# Mutating an antibody Fv against acetolactate synthase

The target is acetolactate synthase from *Thalassospira*: MTDHAFAASTQDAHTPKSVYCFSVHAAAEPDVMPRVLELFAKRNLVPASWHSIVADGLRGYEELQIDIQVQQLETKVAEHIARCLRQIIHVNTVLTSEKGYSNSALSA

The starting Fv, with its heavy (HC) and light (LC) chains each numbered sequentially: VH: EVQLVQSGAEVKKPGSSVKVSCKASGYTFNKYIISWVRQAPGQGLEWMGEIIPKYGKAYYAQKFQGRVTITADESTSTAYMELSSLRSEDTAVYYCARTMNKSPVLGYWGQGTLVTVSS VL: NFMLTQPHSVSESPGKTVTISCTRSSGNTRGKTVQWYQQRPGSAPTTVIYRNNKRPSGVPDRFSGSIDSSSNSASLTISGLKTEDEADYYCQSVDFPSLDFVFGGGTKLTVL

Predicted starting complex, target first:
């Protein structure tokens, strides 16, 4: 058995990095977006996309909605970021989703 | 100036219903949520539910689900709260309150309506 | 849902400072924005603090609000107490995801 073929294939297939989406729903306060950005900056991460709007949220209450995508994120790191986001004052809800690297998920 | 003027005090028998009105003025009625909050004698504030007049949609605290109906009439700028199957513990002052800037903050309060439930 | 716990009463002398606490139980929700309402005897409530530390127009700057995330609590601080500040004070927050309003039990402030 050649270690070369087996080791290379197995390690690459199990790298658990994906595009993660963070949907942040917060009170519309000017200090929210800087605090959210600081979380990513502290981890030396640059969001690949950032879209924020002030709109009617659930039940017609106005809220700040921030949709953030970060590339090449390990699941553990994404979960930790989500937990930290939920602790920010004025942040009400944080939803996460994974856009995964696998095209088989997209084709389903 | 934002004003919420409620209907007058009522005396009701157990098992009956009460409908309290809340006439709003001084703002665009359908832009802001109206909540209903009650306060039993000597007790604290208790949230009952709210209505989004723009969509005609009401939401209720779990405790009151099935007994409370909150409605709004945009043509008269009036919100209503109806509580059915009244019991003596429903004796309270009932307040309507308008939200502040579409946030879950009650910025403007009506004067309150005393509802007394006694046999 | 969660509960908001306030002391039943507090008292202090005119000109002094009082702090009223509001502690959130360990329910399914995390600390969210807190509002404070004042209710004088025989009157409807009025808003004195919203979104933790904002004052509505007309509320004197001697009223302030703060949050302590480590103790899962909020505080209303009233400095330069006046006899007109004698009232019941309620904290309020919102449960997520239900969006139900939750009020504290209320605190009676006496100005001696």
């Amino acid at each position: 058995m050649t270690d070369h073929a087996f080791a290379a294939s197995t390690q690459d297939a199990h790298t658990p990095k994906s595009v993660y989406c963070f949907s942040v729903h917060a009170a519309a306060e000017p200090d929210v977006m800087p605090r959210v950005l600081e979380l990513f900056a502290k981890r030396n991460l640059v969001p690949a996309s950032w879209h924020s709007i002030v709109a009617d949220g659930l039940r017609g209450y106005e809220e700040l909605q921030i949709d953030i995508q970060v590339q090449q994120l390990e699941t553990k790191v994404a979960e930790h970021i989500a937990r930290c986001l939920r602790q920010i004052i004025h942040v009400n809800t944080v939803l996460t989703s994974e856009k995964g690297y696998s095209n088989s998920a997209l084709s389903a | 100036e934002v004003q919420l003027v409620q209907s007058g005090a009522e005396v009701k028998k157990p098992g009956s219903s009460v409908k309290v009105s809340c006439k709003a003025s001084g703002y665009t009625f359908n832009k802001y949520i109206i909540s209903w909050v009650r306060q039993a004698p000597g007790q604290g504030l208790e949230w009952m539910g709210e209505i989004i007049p723009k969509y005609g949609k009401a939401y209720y605290a779990q405790k009151f689900q099935g007994r409370v109906t909150i409605t709004a009439d945009e043509s008269t700028s009036t919100a209503y709260m109806e509580l059915s199957s009244l019991r003596s513990e429903d004796t309270a002052v009932y307040y309507c309150a308008r939200t502040m800037n579409k946030s879950p903050v009650l910025g403007y309060w009506g004067q309150g309506t005393l509802v007394t439930v006694s046999s | 849902n969660f509960m908001l716990t306030q002391p039943h009463s507090v008292s202090e002398s005119p000109g002094k400072t009082v702090t009223i606490s509001c502690t959130r139980s360990s329910g399914n929700t995390r600390g969210k924005t807190v509002q404070w309402y004042q209710q004088r005897p025989g009157s409807a409530p009025t808003t004195v603090i919203y979104r933790n530390n904002k004052r509505p127009s007309g509320v004197p700057d001697r009223f302030s609000g703060s949050i302590d995330s480590s103790s899962n609590s909020a505080s209303l601080t009233i400095s330069g107490l006046k006899t007109e500040d004698e009232a019941d004070y309620y904290c309020q927050s919102v449960d997520f995801p239900s969006l139900d309003f939750v009020f504290g039990g209320g605190t009676k402030l006496t100005v001696l």

All structures and effects on binding here are computed predictions, untested by experiment.

## HC T99V + HC P104V

Against this target, HC T99V + HC P104V is predicted to be unfavorable. In the starting design, our first baseline, both CDR-H3 residues rest against target Y61. With the valines, the Fv has no reliably modeled placement. Losing proline's rigidity or threonine's hydroxyl may disturb the loop, but this candidate cannot separate the two.

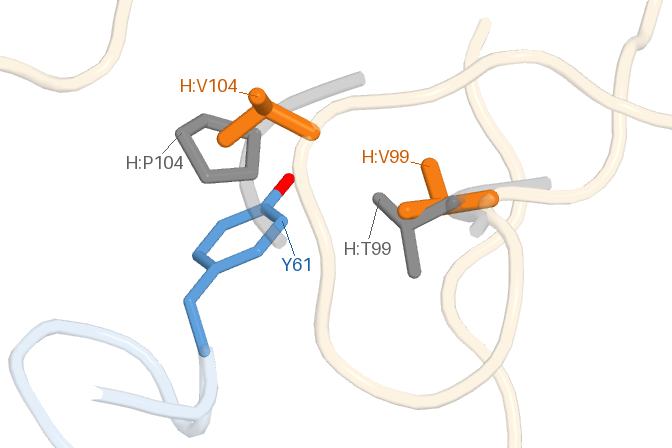
HC T99V + HC P104V beside target Y61, with old side chains in gray, new ones in orange and the target residue in blue. Here and below, any dashes link polar atoms that lie close in one sampled model; only those that persist from model to model count as bonds in the text.

## HC Y59Q + LC R30Q

The binder receives HC Y59Q + LC R30Q, and predicted binding declines. In the baseline, HC Y59 in CDR-H2 lies against target R59, and LC R30 in CDR-L1 against target Q87. The candidate's docking is uncertain. Glutamine offers less surface than either original residue, which could matter at either site.

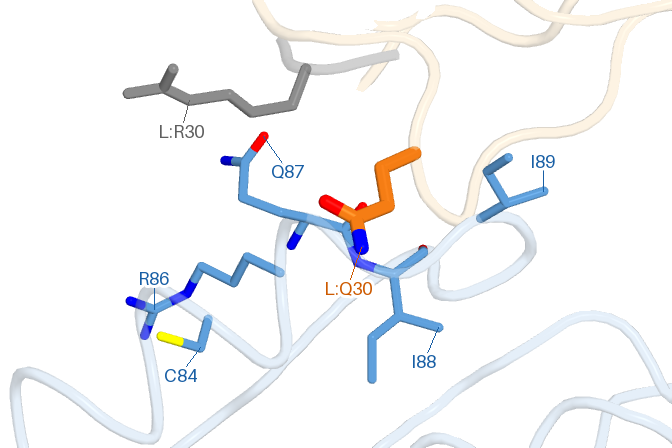
LC R30Q overlaid on the baseline pose, near target R86, Q87 and I89.

## HC I52R

If tested, HC I52R is expected to come out about level with the baseline. The CDR-H2 isoleucine touches target R59, whereas arginine forms a salt bridge with target D56 and a hydrogen bond to the backbone of target G60. The cost of desolvating and ordering a long, charged side chain may cancel these gains. The isoleucine stays.

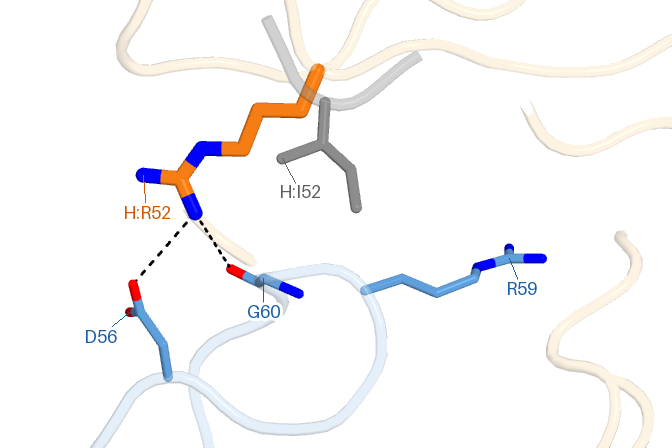
HC I52R with target D56, R59 and G60.

## LC F96L

For LC F96L, the prediction is unfavorable. The CDR-L3 phenylalanine leans on target N92, and with leucine the complex has no dependable arrangement. Leucine keeps the hydrophobic character but replaces a flat ring with a branched shape, which may fit this spot poorly.

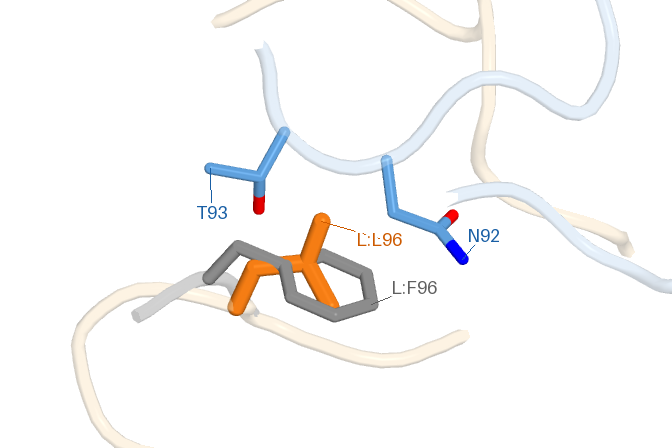
LC F96L superimposed on the baseline pose, beside target N92 and T93.

## HC S35T + HC Y59I

Introducing HC S35T + HC Y59I brings a decline in modeled binding. HC S35 in CDR-H1 has no persistent target contact, while HC Y59 meets target R59. The candidate cannot be placed with confidence. Both candidates that replace this tyrosine fall behind, suggesting that its ring suits the arginine, although each carries a second mutation that could be responsible.

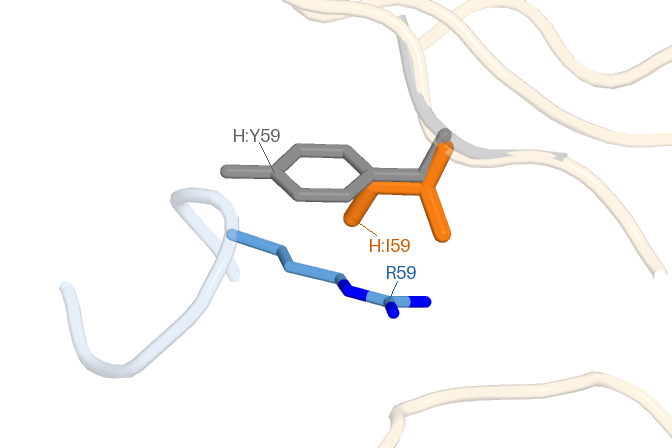
HC Y59I overlaid on the baseline pose, next to target R59.

## LC F96S

LC F96S is expected to finish roughly even with the baseline. Serine gives up the contact with target N92. Elsewhere, HC T99 leaves target Y61 and LC K32 loses its hydrogen bond to the target N92 backbone, while LC D100 gains a possibly compensating salt bridge with target R59. The ring thus seems dispensable, and hydrophobicity is a poor guide here, since leucine fares worse than serine. The baseline is unchanged.

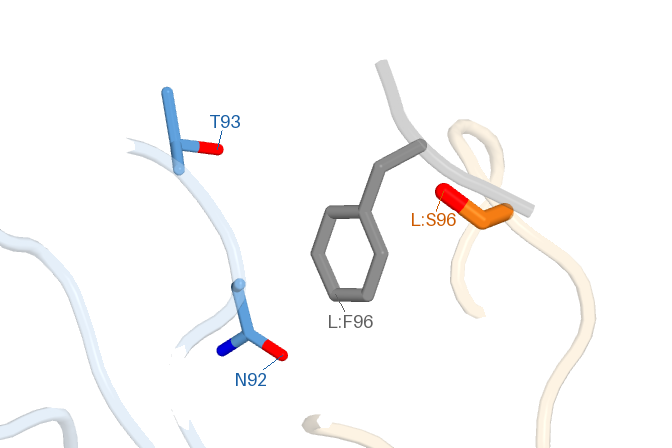
LC F96S with target N92 and T93.

## LC L99R

Against the target, LC L99R is computed to be unfavorable. This CDR-L3 leucine nestles against target L58 and R59, and the arginine candidate yields no trustworthy pose. A positive charge so near target R59 may be repelled, though no reliable contacts are available to confirm that.

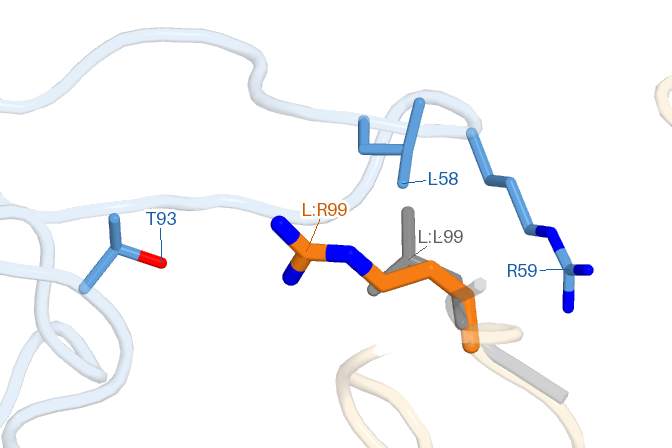
LC L99R with target L58, R59 and T93.

## HC S103L

The binder takes HC S103L, and the result is a large improvement in predicted binding. Serine and leucine alike only graze target Y61 from CDR-H3. Elsewhere, LC R51 gains contact with target A27, and LC L99 loses contact with target L58. These small shifts do not explain so large a gain; an effect on loop shape is one possibility. This candidate becomes the baseline.

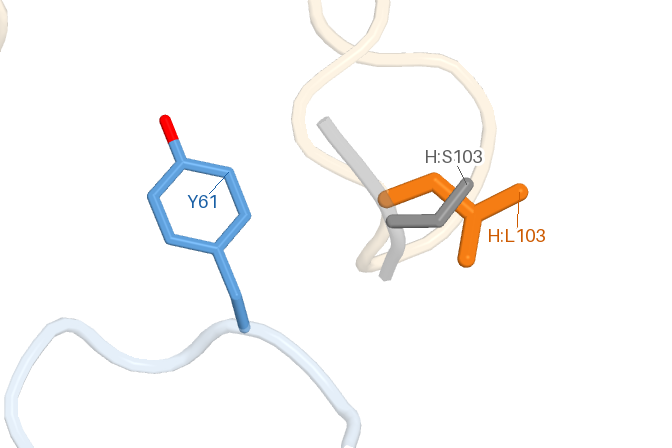
HC S103L beside target Y61.

## LC S98D

If tested, LC S98D is expected to fall behind the new baseline. Either residue bonds to target R59 through the CDR-L3 backbone, and aspartate adds no salt bridge. Meanwhile, LC R51 loses its contact with target A27. A charge that finds no partner can cost desolvation energy without repaying it, which may be happening here.

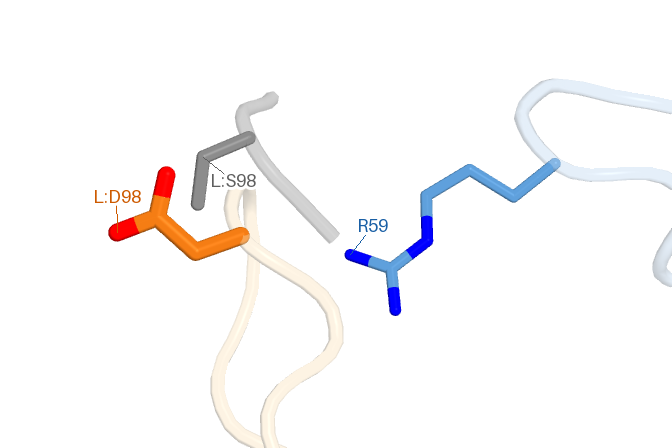
LC S98D beside target R59.

## HC I33N

For HC I33N, the prediction is favorable. The CDR-H1 isoleucine simply presses against target Y61, whereas asparagine hydrogen-bonds to that tyrosine and to the backbone of target R59. LC L99 also regains contact with target L58. An amide of similar size probably helps by satisfying polar groups that a hydrocarbon cannot. The mutation joins HC S103L in the baseline.

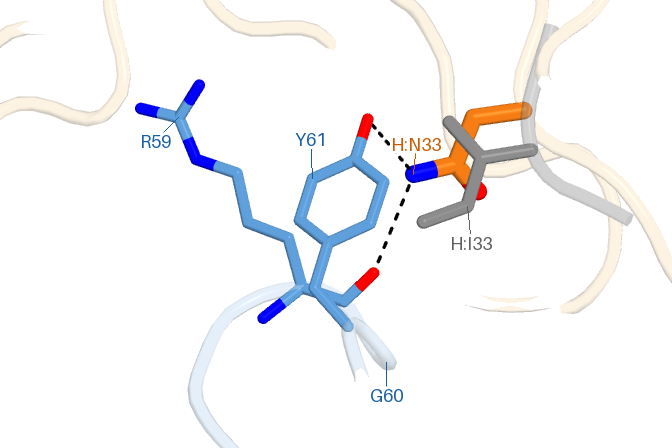
HC I33N with target R59, G60 and Y61.

## HC I52V + LC T33D

With HC I52V + LC T33D added, modeled binding improves. HC V52 preserves the contact with target R59. In CDR-L1, LC T33 only brushes target A27 and H90, while aspartate hydrogen-bonds to that histidine. LC R51 also gains contact with target H90, and framework residue LC I67 parts from target I89. The new hydrogen bond is a plausible contributor, but neither mutation is tested alone. Both are carried forward.

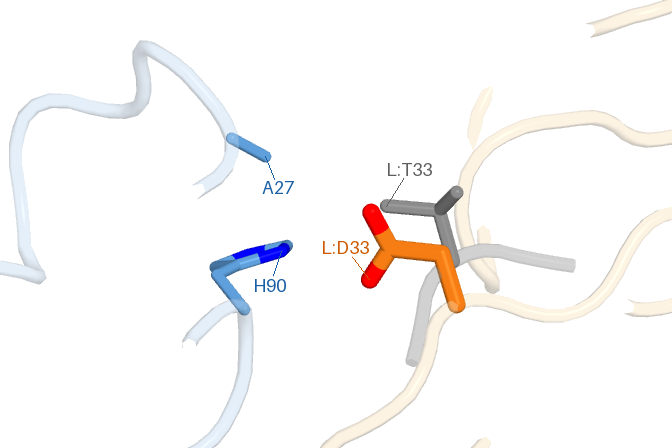
LC T33D with target A27 and H90.

## HC K102W

HC K102W is expected to land far behind the baseline. The CDR-H3 lysine lies along target D56 and E62, forming a salt bridge with the former and a backbone-to-backbone hydrogen bond with the latter. With tryptophan, no convincing binding mode emerges. A bulky, neutral ring probably suits this acidic patch much less than a flexible, positive side chain does.

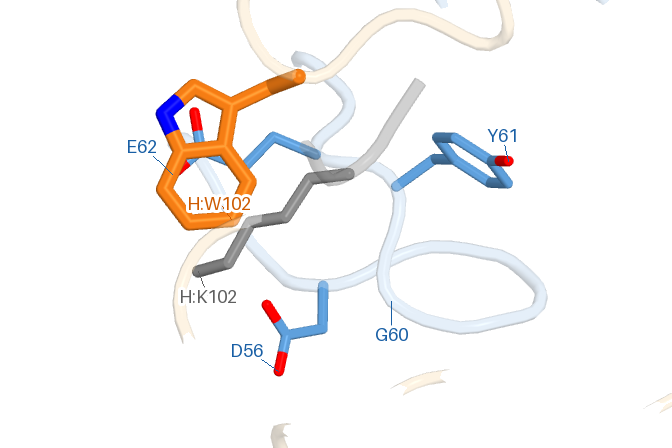
HC K102W with target D56, G60, Y61 and E62.

## HC K102H + LC G31L

The computed verdict on HC K102H + LC G31L is unfavorable. Histidine, shorter and mostly neutral, keeps the backbone bond to target E62 but loses lysine's packing and its salt bridge with target D56. In CDR-L1, leucine loses glycine's backbone bond to target H90 and finds no lasting contact.

Nearby, LC K32 shifts from target N92 to the backbones of target R86 and V91. LC L99 leaves target Y61, and HC E50 gains packing against target R59. Lost charge would fit both replacements of HC K102, but LC G31L may share the blame.

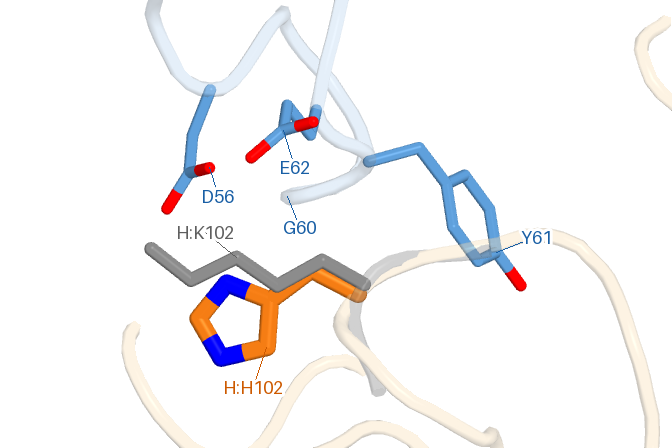
HC K102H with target D56, G60, Y61 and E62.

## LC L99W

The binder receives LC L99W, and predicted binding declines. In this baseline, leucine touches target L58, R59 and Y61 and makes a backbone hydrogen bond to that arginine. Tryptophan loses the bond and the target L58 contact. LC F101 gains contact with target Y61, but LC K32 lets go of target N92. Since arginine also falls behind here, the site may lack room for larger side chains.

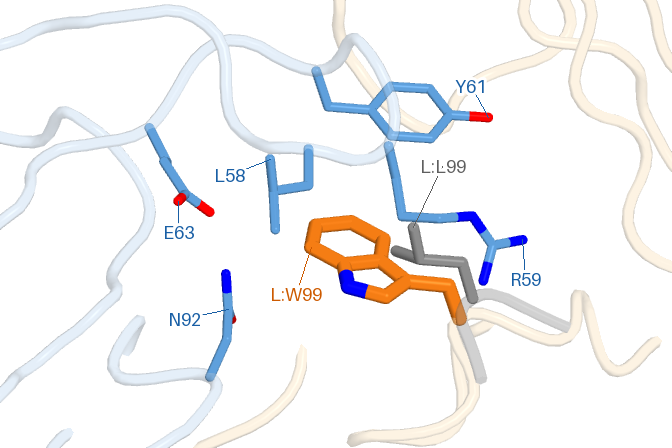
LC L99W with target L58, R59, Y61 and N92.

## LC G31S

If tested, LC G31S is expected to roughly match the baseline. Glycine's backbone bond to target H90 gives way to a hydrogen bond with the target R86 backbone and contact with target Q87. A small polar residue seems able to make an even trade here. The baseline keeps its glycine.

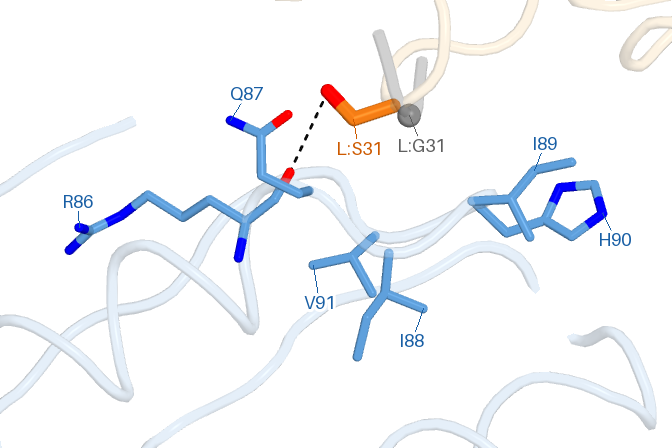
LC G31S with target R86, Q87 and H90.

## HC I33N + HC I52V + HC S103L + LC T33D

The best design carries these four mutations and is predicted to bind far better than the start: VH: EVQLVQSGAEVKKPGSSVKVSCKASGYTFNKYNISWVRQAPGQGLEWMGEIVPKYGKAYYAQKFQGRVTITADESTSTAYMELSSLRSEDTAVYYCARTMNKLPVLGYWGQGTLVTVSS VL: NFMLTQPHSVSESPGKTVTISCTRSSGNTRGKDVQWYQQRPGSAPTTVIYRNNKRPSGVPDRFSGSIDSSSNSASLTISGLKTEDEADYYCQSVDFPSLDFVFGGGTKLTVL

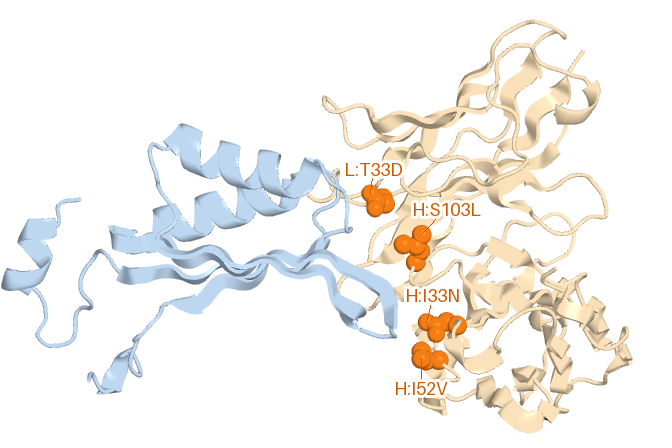
The final complex, with the target in pale blue, the binder in pale orange and the mutated side chains as orange spheres.

## What this target wants from a binder

The predictions favor a binder that engages target D56 through E62 with CDR-L3 and the heavy-chain loops. They prefer a positive lysine at HC 102 facing target D56, a compact hydrogen-bonding asparagine at HC 33 beside target Y61, and leucine at LC 99. HC E50 bonds to target R59 and Y61, with HC V52 and HC Y59 flanking the arginine and HC T99 and HC P104 the tyrosine. Leucine at HC 103 gives the largest predicted gain, for reasons the contacts leave open.

On the other side, the favored design pairs LC D33 with target H90, a mutation assessed only alongside HC I52V. Positive LC R51 and LC K54 meet target E29, while LC K32 and LC F96 meet target N92. Glycine or serine serves at LC 31.

The predictions argue against tryptophan at HC 102, larger residues at LC 99, aspartate at LC 98 and leucine at LC 96. Replacing HC Y59, HC T99 or HC P104 also looks risky, though that evidence comes only from paired mutations.